The target is a GIY-YIG nuclease family protein from Ruminococcus.

Target sequence: MAYYIYVLRCKGDTLYTGITPDLRRRMRQHCGQLAGGAKYTHSHKPEALLRVWETVDHTAAARFECAFKQLTRIQKEQLLQIPEQWDAFLSLDAEPAAYAPIETLPLADYLRKSTPKKSD

Starting minibinder: SMPLLVAVLAALILLRAEKDPRKGERKFRHLEKTVEKMFAAGELSEDAQEQIRKAHEEFRKYLDKALAAQ

All structures and binding effects here come from computation, not measurement.

## Round 1: position 30

The first mutation is histidine 30 to glutamine, and the resulting binder is predicted to be looser than its parent, the starting design. In the binder's second helix, His30 hydrogen-bonds to target Asp87 and packs against target Gln85 and Pro96. Gln30 keeps only a backbone hydrogen bond to Gln85, and binder Thr34 loses its bond to target Glu84. Glutamine, though polar, apparently cannot replace the ring.

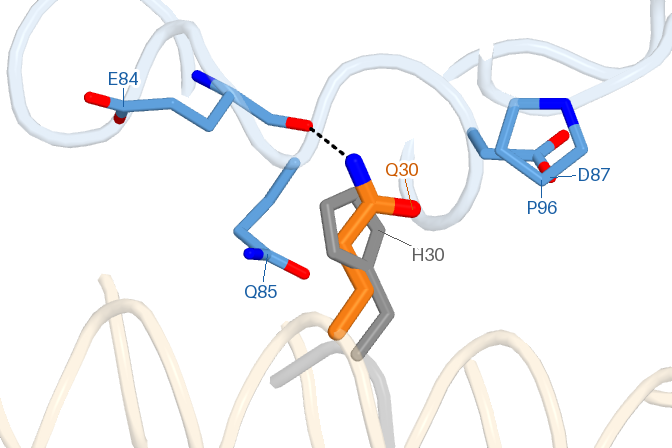
Histidine 30 to glutamine, with the old side chain gray, the new one orange, and target Glu84, Gln85, Asp87 and Pro96 blue. Only one of the repeated predictions is pictured each time, with dashes for its possible hydrogen bonds; the description keeps to bonds found in a majority of the models.

## Round 2: positions 4 and 30

With leucine 4 to isoleucine and histidine 30 to arginine, predicted binding is enhanced. In the first helix, Ile4 only grazes target Gln81, where leucine packed. Arg30 keeps the backbone bond to Gln85 and the Pro96 contact, adds a hydrogen bond to the target's Glu84 backbone, and forms a salt bridge with Asp87. Binder Thr34 stops packing on Gln85. Charge pairing is a plausible explanation, but neither mutation is tested alone. Both carry forward in the new parent.

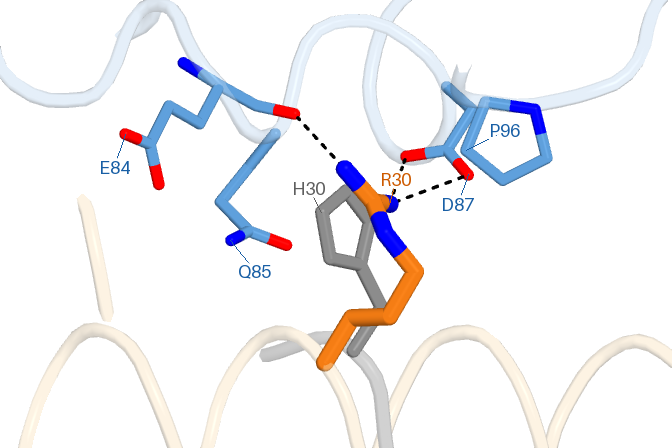
Histidine 30 to arginine, with target Glu84, Gln85, Asp87 and Pro96.

## Round 3: position 31

Carrying leucine 31 to phenylalanine, the binder is severely impaired in predicted binding. Both side chains pack against target Gln85 from the second helix, and binder Thr34 even regains its packing there. The contacts do not explain the loss.

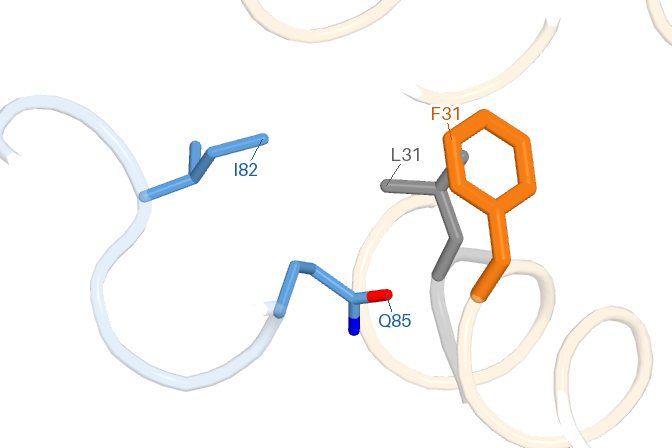
Leucine 31 to phenylalanine, with target Ile82 and Gln85.

## Round 4: position 14

For leucine 14 to tryptophan, the computed effect on binding is strongly unfavorable. Leu14, in the first helix, lies against target Ala88 and Phe89, while Trp14 touches only Phe89. The broad, rigid indole probably fits this hydrophobic patch less well than leucine does.

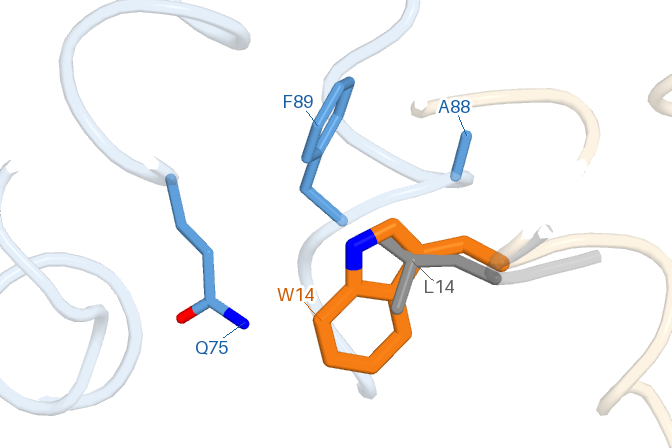
Leucine 14 to tryptophan, with target Gln75, Ala88 and Phe89.

## Round 5: position 11

Here the mutation is alanine 11 to glycine, and the modelled binder is looser than the parent. Ala11 packs on target Phe89, whereas Gly11 merely brushes it, Gln85 and Ala88. Binder Ala7, Val8 and Thr34 pick up contacts, but Arg30 and Thr34 lose their hydrogen bonds to Gln85. The methyl group likely matters for packing, and glycine also tends to destabilize helices.

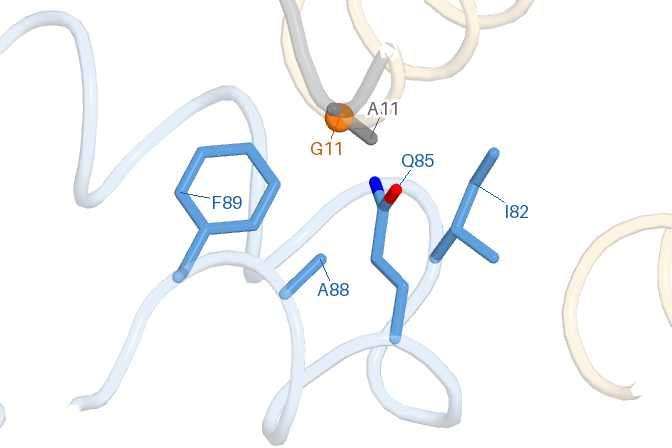
Alanine 11 to glycine, with target Ile82, Gln85, Ala88 and Phe89.

## Round 6: position 10

In the alanine 10 to leucine mutant, predicted binding is greatly diminished. Ala10 rests on target Gln78, but Leu10 finds no lasting contact, and the binder shifts. Its Leu5 and Leu9 move onto the target, while its Pro3 leaves Gln81 and its Ala7 leaves Gln78 and Ile82. The original arrangement seems to lack room for a larger residue.

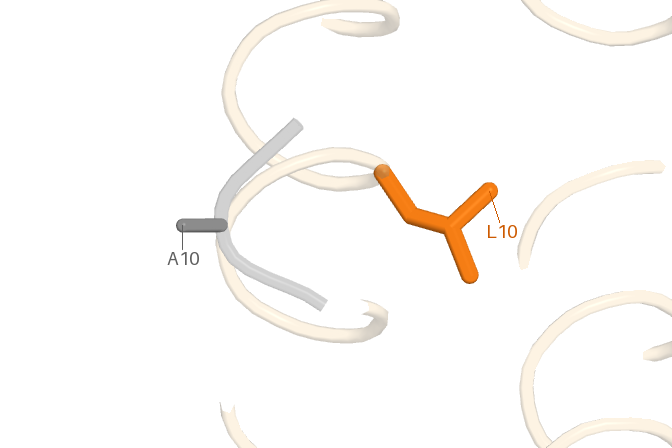
Alanine 10 to leucine, with the old binder laid onto the new pose and no target residue near enough to draw.

## Round 7: position 30

Carrying arginine 30 to valine, the binder is expected to bind less well than the parent. Val30 only packs on target Glu84, giving up arginine's hydrogen bonds, salt bridge and Pro96 contact. Binder Lys27 forms a salt bridge with Asp87, but Thr34 loses its bond to Gln85. A short, nonpolar side chain appears poorly suited to this acidic stretch.

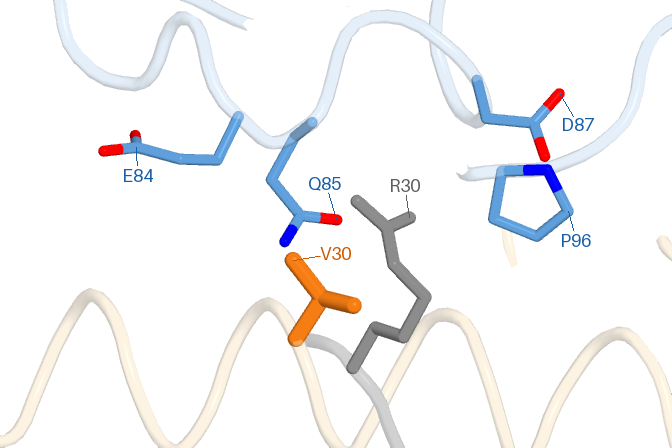
Arginine 30 to valine, with target Glu84, Gln85, Asp87 and Pro96.

## Round 8: position 31

The predicted effect of leucine 31 to valine is highly unfavorable. Val31 still packs on target Gln85, and binder Val8 and Thr34 gain contacts with Ile82 and Glu84, so again the contacts offer no explanation. Since both larger and smaller replacements fare badly, leucine's particular shape may matter.

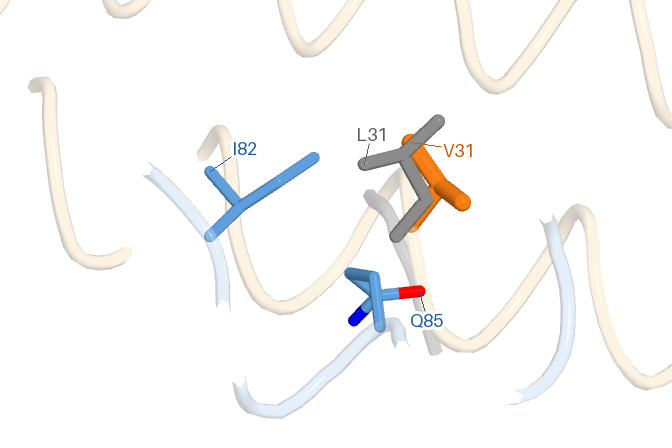
Leucine 31 to valine, with target Ile82 and Gln85.

## Round 9: position 27

Next comes lysine 27 to asparagine, which gives a looser binder in the prediction. From the second helix, Lys27 packs on target Asp87 and hydrogen-bonds to its backbone. Asn27 also packs and bonds there, but the Asp87 salt bridge passes from binder Arg30 to binder Lys23. The cost may lie in this rearrangement, or in removing positive charge beside an acid.

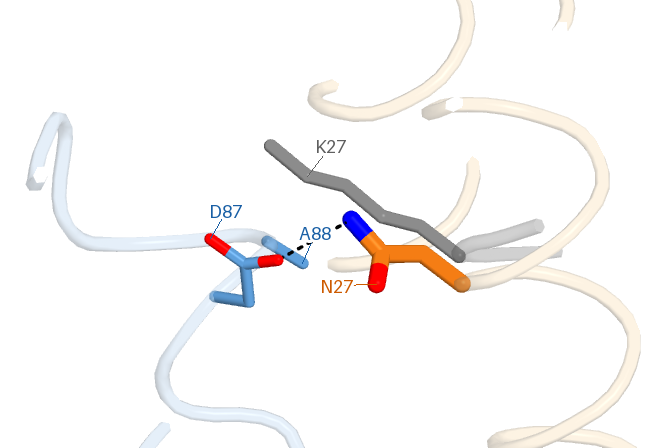
Lysine 27 to asparagine, with target Asp87 and Ala88.

## Round 10: positions 15 and 30

With leucine 15 to phenylalanine and arginine 30 to histidine, computed binding is diminished. Phe15, in the first helix, packs on target Ala88 as leucine does. His30 contacts Gln85 and Pro96 but lacks the Asp87 salt bridge and the bond to the Glu84 backbone. This fits a preference for arginine, although either mutation could be responsible.

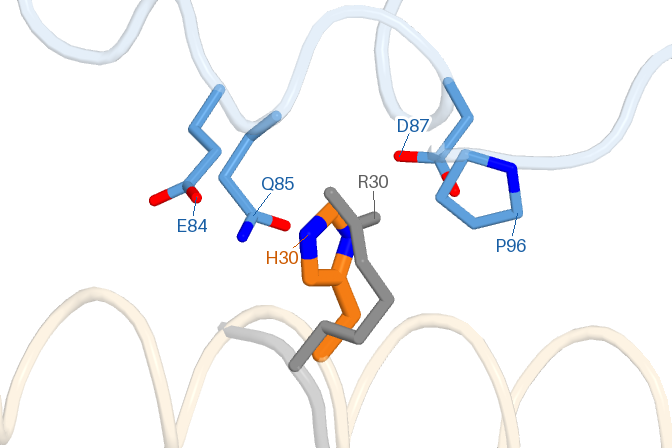
Arginine 30 to histidine, with target Glu84, Gln85, Asp87 and Pro96.

## Round 11: position 7

Carrying alanine 7 to phenylalanine, the binder is badly impaired in predicted binding. Ala7 nestles among target Gln78, Gln81 and Ile82. The mutant cannot be placed reliably on the target, so its contacts are unknown. An aromatic ring is probably too large for this spot.

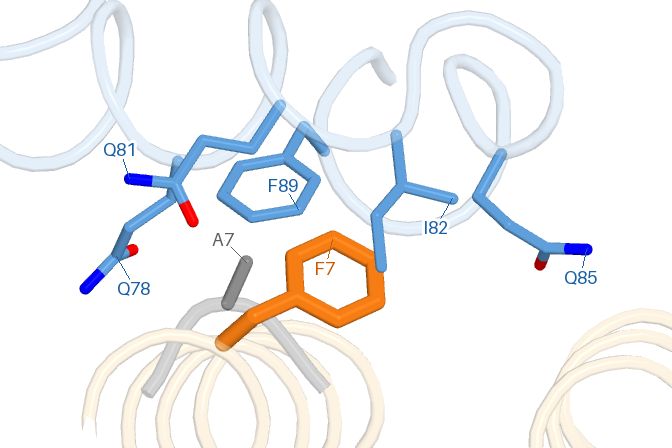
Alanine 7 to phenylalanine, with target Gln78, Gln81, Ile82, Gln85 and Phe89.

## Round 12: position 10

For alanine 10 to asparagine, the modelled effect on binding is unfavorable. Asn10 keeps alanine's packing on target Gln78 and adds a hydrogen bond to it, but an extra bond need not be a net gain. As with leucine, size may be the problem, and asparagine is also a poor helix former.

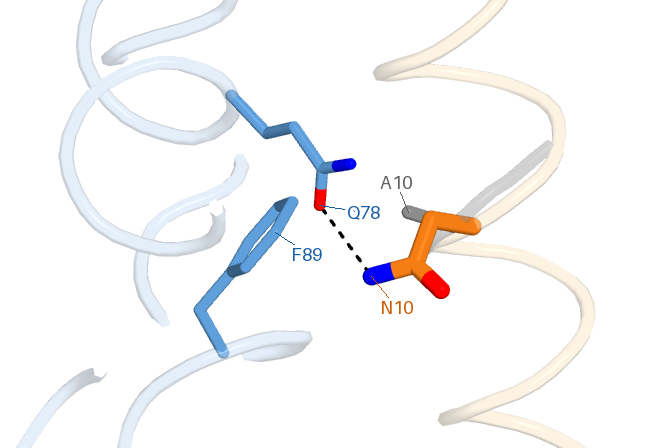
Asparagine in place of alanine 10, with target Gln78 and Phe89.

## Round 13: position 3

The mutation now is proline 3 to asparagine, and the result is predicted to bind about as tightly as the parent. Both residues pack on target Gln81 from the start of the first helix, suggesting that this contact does not require proline's ring. The parent keeps Pro3.

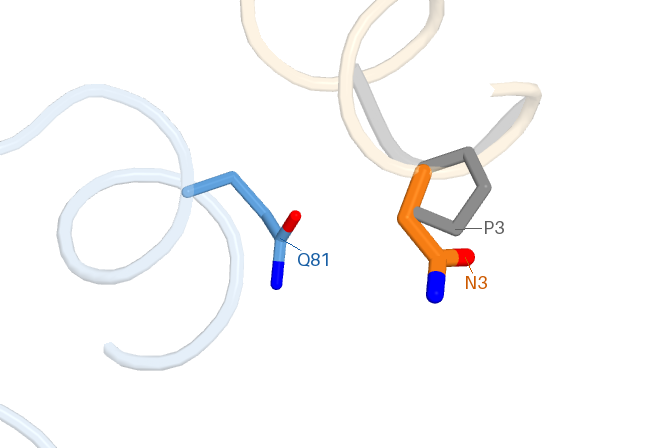
Proline 3 to asparagine, with target Gln81.

## Round 14: position 15

In the leucine 15 to tyrosine mutant, predicted binding is sharply diminished. Leu15 packs on target Ala88, but with tyrosine no dependable binding arrangement emerges. Phe15 keeps that contact in round 10, so the added hydroxyl may be hard to accommodate, though that comparison also involves position 30.

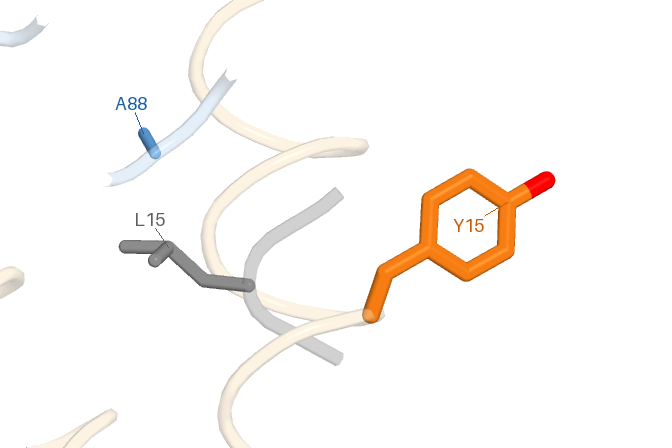
Leucine 15 to tyrosine beside target Ala88, with the variant laid onto the parent's pose.

## Round 15: positions 7 and 15

Carrying alanine 7 to glycine and leucine 15 to phenylalanine, the binder is expected to bind far less well. The parent's Ala7 meets target Gln78, Gln81 and Ile82, and its Leu15 meets Ala88, but the mutant's placement is too uncertain to assign contacts. Glycine may cost packing and helix stability, though its effect cannot be separated from phenylalanine's.

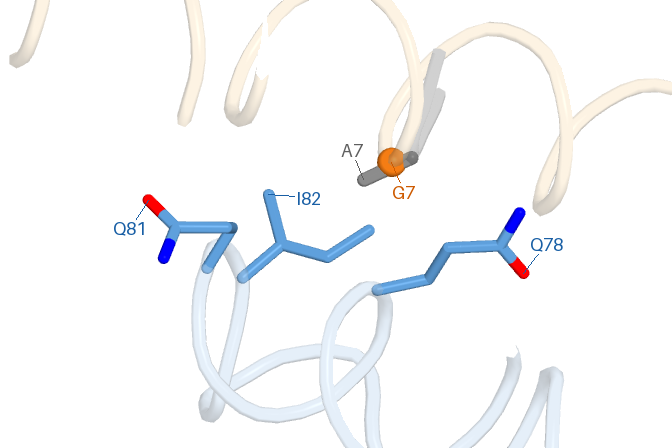
Alanine 7 to glycine, with target Gln78, Gln81 and Ile82.

## Round 16: position 34

For threonine 34 to glutamine, the predicted effect on binding is favorable. In the second helix, the parent's Thr34 hydrogen-bonds to target Gln85. Gln34 bonds to and packs against both Glu84 and Gln85. Its longer reach and its amide, both donor and acceptor, seem to suit this polar loop. The mutation is kept.

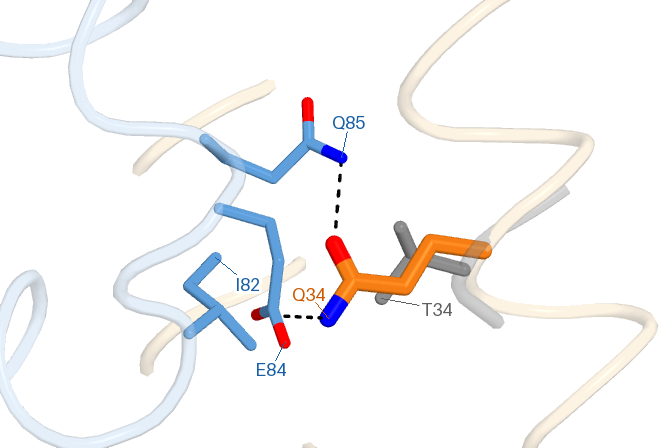
Threonine 34 to glutamine, with target Ile82, Glu84 and Gln85.

## What the predictions favor

The best design carries Ile4, Arg30 and Gln34, and is predicted to bind far better than the start, with a confidently modelled interface.

Final sequence: SMPILVAVLAALILLRAEKDPRKGERKFRRLEKQVEKMFAAGELSEDAQEQIRKAHEEFRKYLDKALAAQ

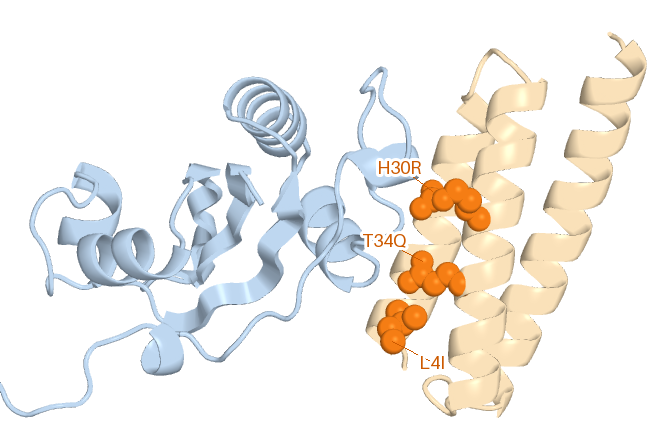
The final complex, with the target pale blue, the binder pale orange, and side chains that differ from the start as orange spheres.

On the binder's first helix, the predictions favor close, nonpolar packing. Alanines at 7, 10 and 11 fit against the target surface formed by Gln78, Gln81, Ile82 and Phe89, and leucines at 14 and 15 cover Ala88, with Leu14 also reaching Phe89. Position 3 tolerates asparagine, while Ile4 has no demonstrated benefit of its own.

On the second helix, they favor long polar side chains: Lys27 and Arg30 toward target Asp87, and Gln34 toward Glu84 and Gln85, with Leu31 packed against Gln85.

The changes to avoid are added bulk at binder positions 7, 10 and 14, tyrosine at 15, glycine in the contact face, phenylalanine or valine at 31, and loss of positive charge at 27 or 30.